The target is Regulator of sigma D from a hydrothermal vent metagenome, possibly a single domain of it: MTTDITAGTDRRGRSREKLATLVKTRSETLSLYTELVNQRPFEGDEVTNEALQEFCQALIDYAASAHFQLYRLISDKLERRNPVLEVADKVYPQIIHTTDMILRFNDKYDAVDLTNGGNETLSLLDADLSNLGETLAERIQLEDQVIGAMTGQMH

The starting nanobody, numbered sequentially along its chain: QVQLVESGGGSVQPGGSLRLSCVVSGYTVTIRLAGWFRQVPGKGLEWVSGILSSKDTRYYADSVKGRFTISQDNAKNTVYLQMNSLKPEDTAMYYCAALARNIPDDWAQQYWGKGTQVTVSS

This is the structural model for those sequences.
């Protein structure tokens, strides 16, 4: 017999909804990253350009949403200590660094038209995507530390 | 260096309006992400609204959707919060926060203002 245990407290329920949104937008962004890098070697064609623009939109939405949701946790701790805060204090500066790297990638590529770019643009994209992949891997590890602390510490 | 200065707080009656401003100053400052947070005494900090400066994408907490509008003037490095249909539960100290880059620094940093008080009461 299974009891339906839906998040019942307003505070815990709101925190879980924000975490679920973060994880969902992250997963969508990673899926689009994979779809884009699977088109290597890159051609200056419309399919690749559309994939890049869809990825850039998802990437920026993820970075902005995560910034406000995760940042709130660190800011709350000006008043109270709790175990989630201790983890967030340790990793949040690194998360901010990855946010800036993500925004720099978006600055380069969110308005680029690959069908008008030369081979240099395609080579830069290839290298920048490899670097971004490393940044995303680091960010996921950092975010998972905060998420782990929250799910282990929330009531 | 980089400073955030909020203004526009004050006292209003329920149903009233206020417009908060946050000026981000520095030599060559570029705002990347900016937002508003609020704090009621005895409670934690609550996120209110945010803006992604490059795309002008705007985000709101559920408690303020439809009543508050965030906006920006990039030429002035200023972020605004228009607060309409104010309620007593909106009473709080309001803080501006920004992820901003100050050249020649290589990467952005997070900055906070000192806050401005908003009081909604009869």
């Amino acid at each position: 017999m299974t009891t339906d245990i839906t998040a019942g407290t307003d505070r815990r329920g709101r925190s879980r909804e924000k975490l679920a949104t973060l994880v969902k937008t992250r997963s969508e962004t990673l899926s689009l990253y994979t779809e884009l890098v699977n088109q290597r070697p890159f051609e200056g064609d419309e399919v690749t350009n559309e994939a890049l623009q869809e990825f850039c939109q998802a990437l920026i939405d993820y970075a902005a949403s995560a910034h406000f949701q995760l940042y709130r946790l660190i800011s709350d701790k000006l008043e109270r200590r709790n175990p989630v805060l201790e983890v967030a204090d340790k990793v949040y500066p690194q998360i901010i660094h990855t946010t800036d790297m993500i925004l720099r990638f978006n600055d380069k590529y969110d308005a680029v038209d690959l069908t008008n770019g030369g081979n240099e643009t395609l080579s830069l994209l290839d290298a920048d995507l490899s670097n971004l992949g490393e940044t995303l891997a680091e960010r996921i590890q950092l975010e998972d530390q905060v998420i782990g602390a929250m799910t282990g510490q929330m009531h | 260096q980089v400073q955030l200065v909020e203004s526009g707080g004050g006292s209003v009656q329920p149903g009233g309006s206020l417009r908060l401003s946050c000026v981000v100053s520095g030599y060559t400052v570029t705002i990347r992400l900016a937002g508003w947070f609020r704090q009621v005494p005895g409670k934690g900090l609550e996120w209110v609204s945010g803006i992604l400066s490059s795309k002008d994408t705007r985000y709101y907490a559920d408690s303020v959707k439809g009543r508050f509008t965030i906006s920006q003037d990039n030429a002035k490095n200023t972020v605004y919060l228009q607060m309409n249909s104010l309620k007593p539960e909106d009473t709080a100290m309001y803080y501006c926060a920004a992820l901003a880059r100050n050249i020649p620094d290589d990467w952005a940093q997070q900055y906070w203002g000192k806050g401005t008080q908003v009081t909604v009461s009869s």

All structures and effects on binding here are computed predictions, plausible but not measured.

## Variant 1: L33W, L52Q and W107Y

With L33W in CDR1, L52Q in CDR2 and W107Y in CDR3, the nanobody was predicted to bind far worse than the starting design. Originally, L33 had rested against the target's A64, H67 and F68, L52 against its I60, and W107 against its H97 and D100. The variant could not be placed reliably on the target. Crowding by the new tryptophan or the loss of a nonpolar contact at 52 could have contributed, but the changes could not be separated.

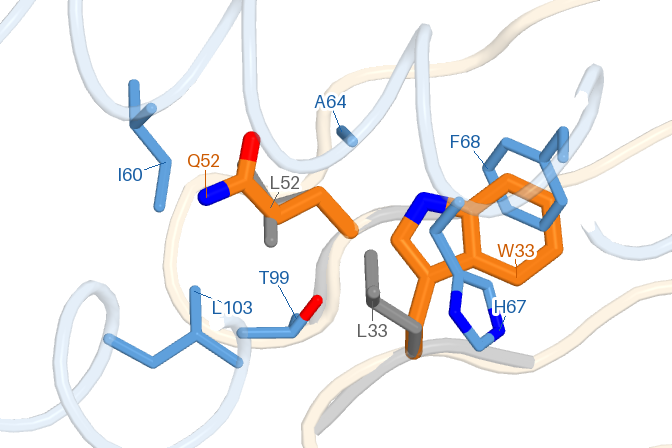
L33W and L52Q laid onto the starting pose near target I60, A64, H67 and F68, with old side chains gray, new ones orange and target residues blue. Only one of the repeated predictions is pictured each time, with dashes for its possible hydrogen bonds; the description keeps to bonds found in a majority of the models.

## Variant 2: L33I

On its own, L33I ranked better than the starting design and became the running best. Isoleucine kept leucine's contacts with target H67 and F68 but traded A64 for L103. The two side chains are the same size, so the gain probably came from shape, with the branch nearer the backbone fitting this largely nonpolar patch more closely.

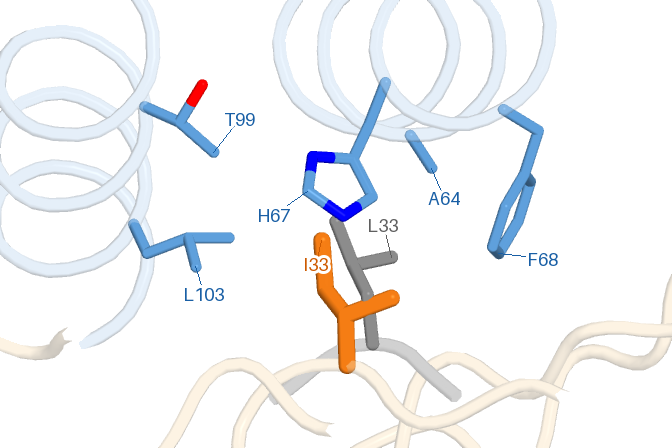
L33I among target A64, H67, F68, T99 and L103.

## Variant 3: R32V and Y59E

The calculation disfavored R32V in CDR1 combined with Y59E in CDR2. R32 had formed a salt bridge with target D107 and leaned on L103, whereas valine only grazed L103. Y59 had covered target A64 and F68, and glutamate retained just F68. Framework W47 gained contacts, but the binder's I33 and Q110 lost some. Either the missing charge pair or the missing ring could explain the decline.

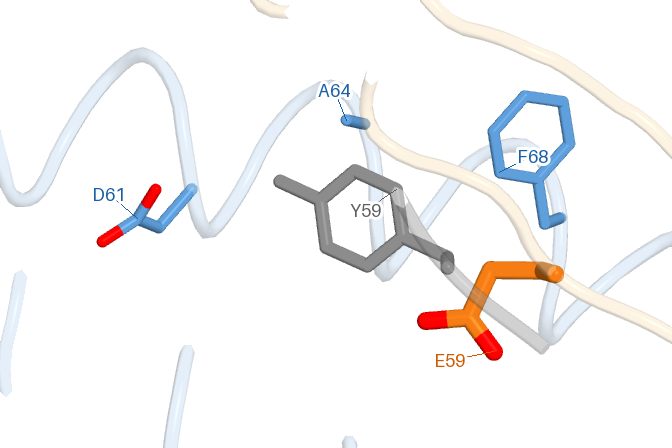
Y59E beside target D61, A64 and F68.

## Variant 4: W107G

Removing a CDR3 side chain with W107G gave a variant that scored below the running best. Tryptophan had spread across target H97, D100, M101 and R104, while glycine only brushed D100 and R104. The lost surface presumably mattered in this design, and glycine may also have loosened the loop.

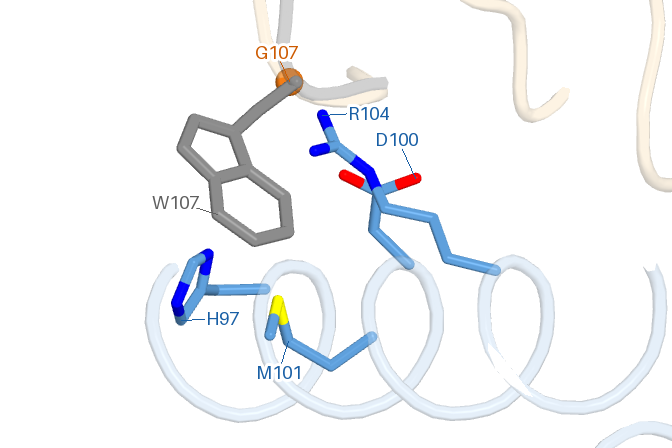
W107G near target H97, D100, M101 and R104.

## Variant 5: K55N and W107S

K55N in CDR2, together with W107S, was expected to make a weaker binder. K55 had a hydrogen bond to target Q57 and a salt bridge with target D110, but the shorter, neutral asparagine made only a glancing contact with I60. Serine at 107 held no lasting contact. The binder's D106 gained a salt bridge with target R104, while its A108 lost a backbone hydrogen bond to target D100. Both changes removed interactions, so neither could be singled out.

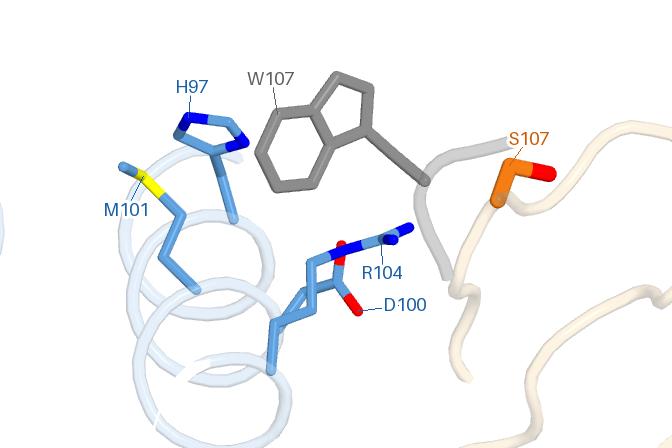
W107S near target H97, D100, M101 and R104.

## Variant 6: Y59K and R101S

Pairing Y59K with R101S in CDR3 ranked far worse than the running best. Lysine stayed against target F68 but gave up A64. Serine removed a positive charge from beside target R104, which might have seemed helpful, and made no persistent contact itself. These modest differences did not account for so large a drop.

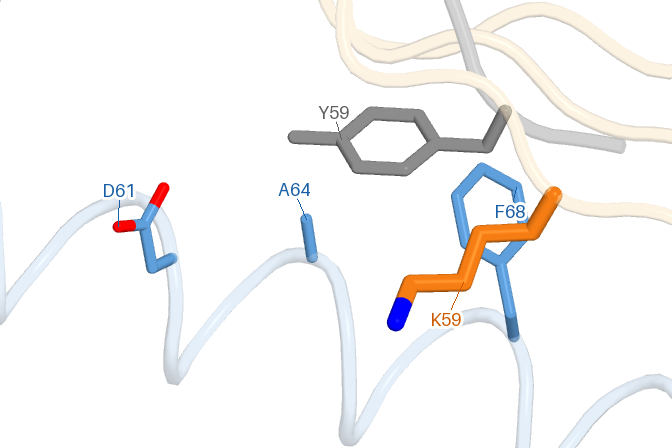
Y59K beside target D61, A64 and F68.

## Variant 7: P104D, W107S and Q110E

The CDR3 changes P104D, W107S and Q110E were strongly disfavored as a set. Proline had been in only light contact with target R104, and neither the new aspartate nor the serine engaged the target consistently. Glutamate at 110 stayed against target Y71 but hydrogen-bonded to Y92 in place of H67. As in variant 5, the binder's D106 gained a salt bridge and its A108 lost a backbone hydrogen bond. Removing both proline and tryptophan may have unsettled the loop.

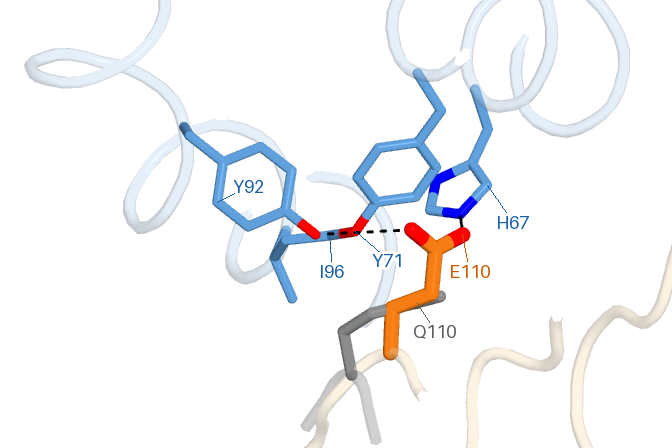
Q110E among target H67, Y71, Y92 and I96.

## Variant 8: A108N

A108N, alone in CDR3, was predicted to bind worse. Alanine had sat against target D100 and hydrogen-bonded to it through the backbone. Asparagine kept both interactions and added a further hydrogen bond, but the binder's I33 lost touch with target L103. The larger side chain may have nudged the interface enough to cost more than the new bond returned.

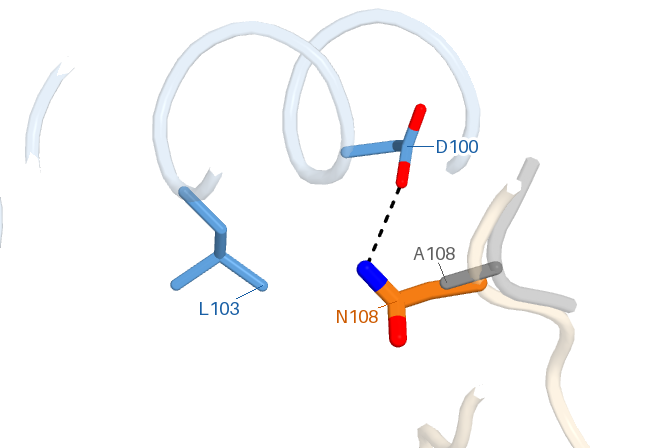
A108N beside target D100 and L103.

## Variant 9: L99I

The CDR3 change L99I scored far below the running best. Leucine had touched target I96 and T99, whereas isoleucine touched H67 and I96, and the binder's Q110 lost its hydrogen bond to H67. The same swap had helped at position 33. Here, branching next to the backbone probably fitted poorly and disturbed neighboring interactions.

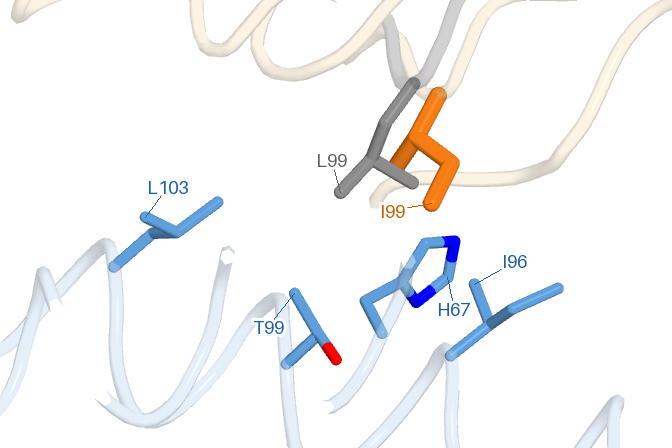
L99I among target H67, I96, T99 and L103.

## Variant 10: I33N and D106E

A much weaker binder was expected from I33N in CDR1 with D106E in CDR3. I33 had nestled against target H67, F68 and L103, and D106 had made a backbone hydrogen bond with target R104. No dependable binding geometry emerged for the variant. An amide would be a poor match for that mostly nonpolar patch, though the longer acid at 106 could have shared the blame.

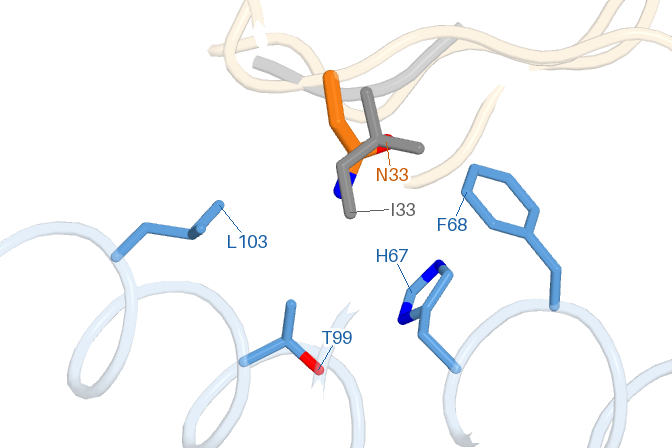
I33N near target H67, F68, T99 and L103.

## Variant 11: L52I, D106Y and A108Q

Together, L52I, D106Y and A108Q ranked far worse. The original residues had met target I60, R104 and D100, respectively, and the variant's position on the target was too uncertain to read new contacts. Enlarging two nearby CDR3 residues may have crowded the target helix, but no individual change was isolated.

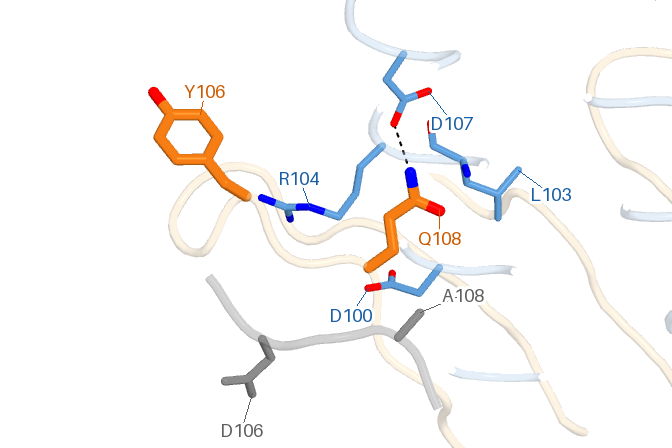
A108Q and D106Y near target D100, L103, R104 and D107.

## Variant 12: K55Q and A108N

When K55Q accompanied A108N, the variant was predicted to bind far worse than the running best. Glutamine lost lysine's salt bridge with target D110 and its hydrogen bond to Q57, merely skimming that surface. N108 had a hydrogen bond to target D100 but lacked the backbone one, and the binder's I33 again lost target L103. Because A108N alone had cost less, the comparison suggested that the positive charge at 55 was useful.

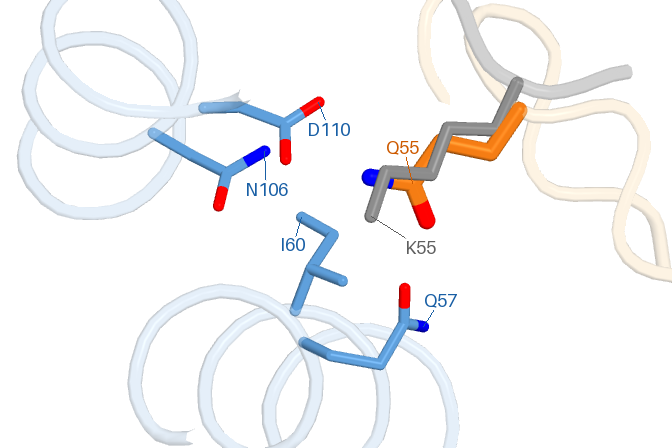
K55Q near target Q57, I60, N106 and D110.

## Variant 13: L52V and L99M

The calculation favored L52V with L99M, and this variant became the running best. Valine preserved the contact with target I60. Methionine kept target I96 and T99 and also reached H67 and D100. The binder's S54 gained a hydrogen bond to target D107, although its R32 moved near the like-charged target R104. A flexible, unbranched side chain plausibly filled the space at 99 better than leucine or isoleucine, but the gain belonged to the pair.

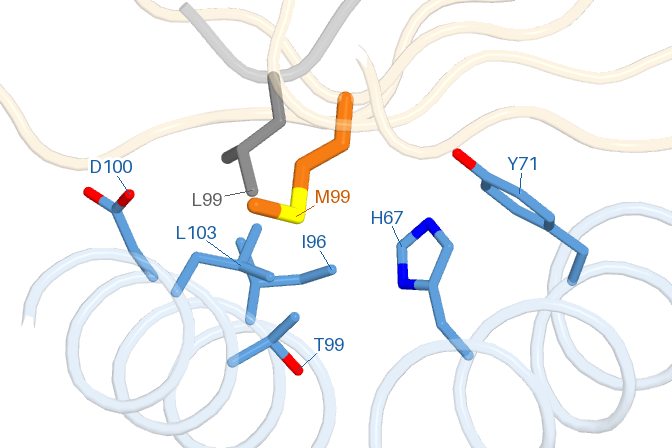
L99M among target H67, Y71, I96, T99, D100 and L103.

## Variant 14: Y59Q

The single CDR2 change Y59Q scored below the new running best. In that design, tyrosine hydrogen-bonded to target D61 and lay against A64. Glutamine bonded to the backbone of D61 instead and touched A64 and S65. With little obviously lost, the contacts did not explain the result, though a rigid ring may cover this helix better than a flexible amide.

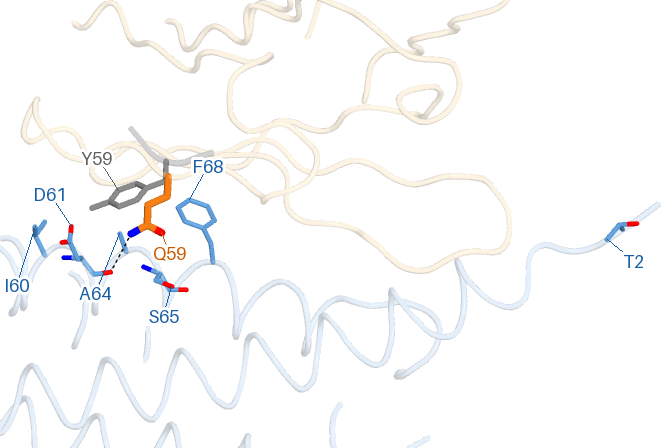
Y59Q near target I60, D61, A64, S65 and F68.

## Variant 15: T57K, W107N and Q109Y

T57K in CDR2, with W107N and Q109Y in CDR3, was predicted to bind better and was carried forward as the running best. Threonine had only skirted target I60, whereas lysine lay along it and formed a salt bridge with D61. Asparagine at 107 made no sustained contact, but by then tryptophan had been resting only on target H97, so there was probably less to lose than in variant 4. Position 109 remained marginally in touch with target I96, and framework Y95 gained a contact with target K77. The salt bridge was the likeliest source of the gain, though it was not tested alone.

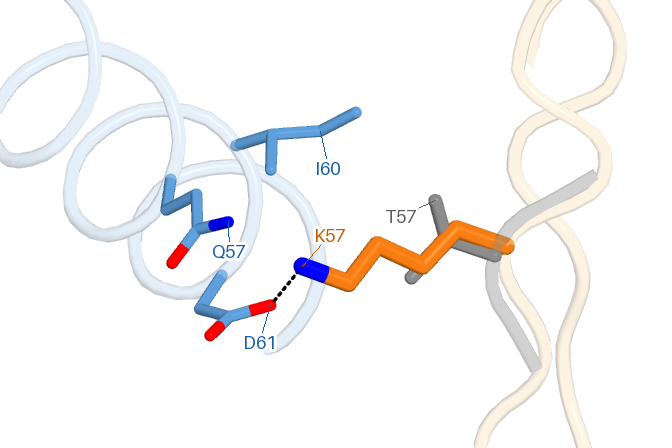
T57K beside target Q57, I60 and D61.

## Variant 16: M99K

M99K in CDR3 ranked far worse than the running best. Lysine reached the same target residues as methionine, H67, I96, T99 and D100, and added a hydrogen bond to the backbone of I96. It formed no salt bridge with D100, however, so its charge was probably being buried without adequate compensation. The binder's K55, Y95 and A108 also lost contacts.

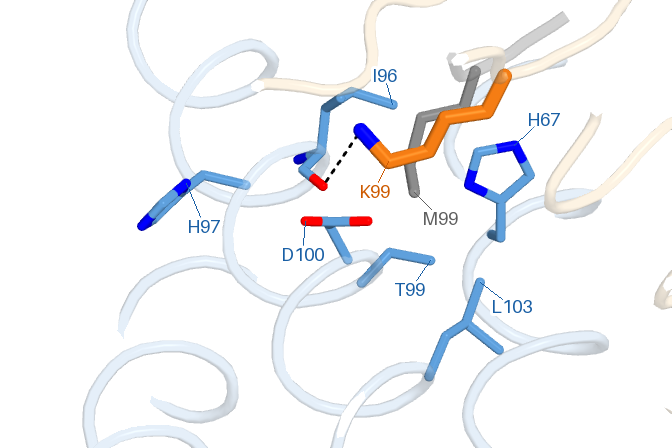
M99K among target H67, I96, H97, T99, D100 and L103.

## Variant 17: G50E and Y59F

Within CDR2, G50E plus Y59F was expected to yield a weaker binder. Glycine had scarcely met target F68, while glutamate pressed against A64 and F68, putting a charge on a nonpolar surface. Phenylalanine kept the contact with A64 but lacked the hydroxyl that had bonded to target D61. Either change could have been responsible.

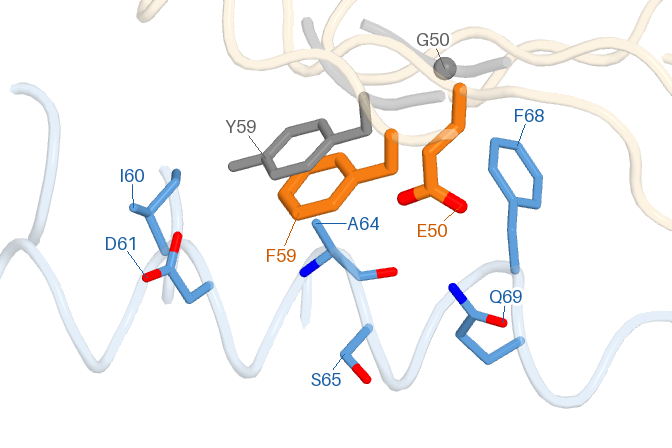
Y59F and G50E near target I60, D61, A64, S65 and F68.

## The overall best design

Variant 15 was the best overall, and it was predicted to bind far better than the start, with a confidently modelled interface. It carried L33I, L52V, T57K, L99M, W107N and Q109Y.

Final sequence: QVQLVESGGGSVQPGGSLRLSCVVSGYTVTIRIAGWFRQVPGKGLEWVSGIVSSKDKRYYADSVKGRFTISQDNAKNTVYLQMNSLKPEDTAMYYCAAMARNIPDDNAYQYWGKGTQVTVSS

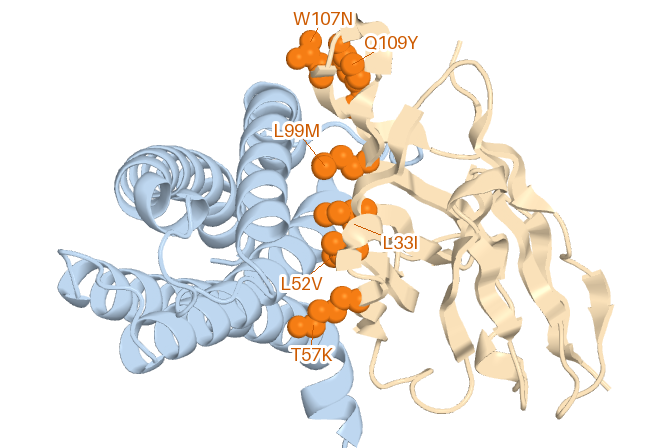
The final complex, with the target pale blue, the binder pale orange and the side chains that differ from the start as orange spheres.

## What this target wants from a binder

The predictions favored well-fitted nonpolar side chains against the helical surface formed by target H67, F68, I96, T99 and L103. Isoleucine suited binder position 33, and methionine at 99 was favored alongside valine at 52, which met target I60. Framework F37, L45, W47 and W112, with Q110 of CDR3, extended the interface over target F68, Y71, R72 and S75, although those framework residues were never varied.

Around this core, the best design matched the target's acids with positive side chains: R32 with target D100 and D107, K55 with target D110, and K57 with target D61. The binder's D106 supplied the opposite charge for target R104. The calculation also favored keeping tyrosine at 59, with its ring against target A64 and its hydroxyl near D61, and a small alanine at 108 against target D100. Tryptophan at 107 was preferred to glycine early on but proved dispensable in a later combination.

The clearest things to avoid, by these predictions, were a charge or a branch next to the backbone at 99, a larger polar residue at 108, and loss of the lysine at 55. Bulky or polar residues at 33 were also suspect, though tried only alongside other changes. An added hydrogen bond did not by itself make a better design, and fit and charge complementarity appeared to count for more.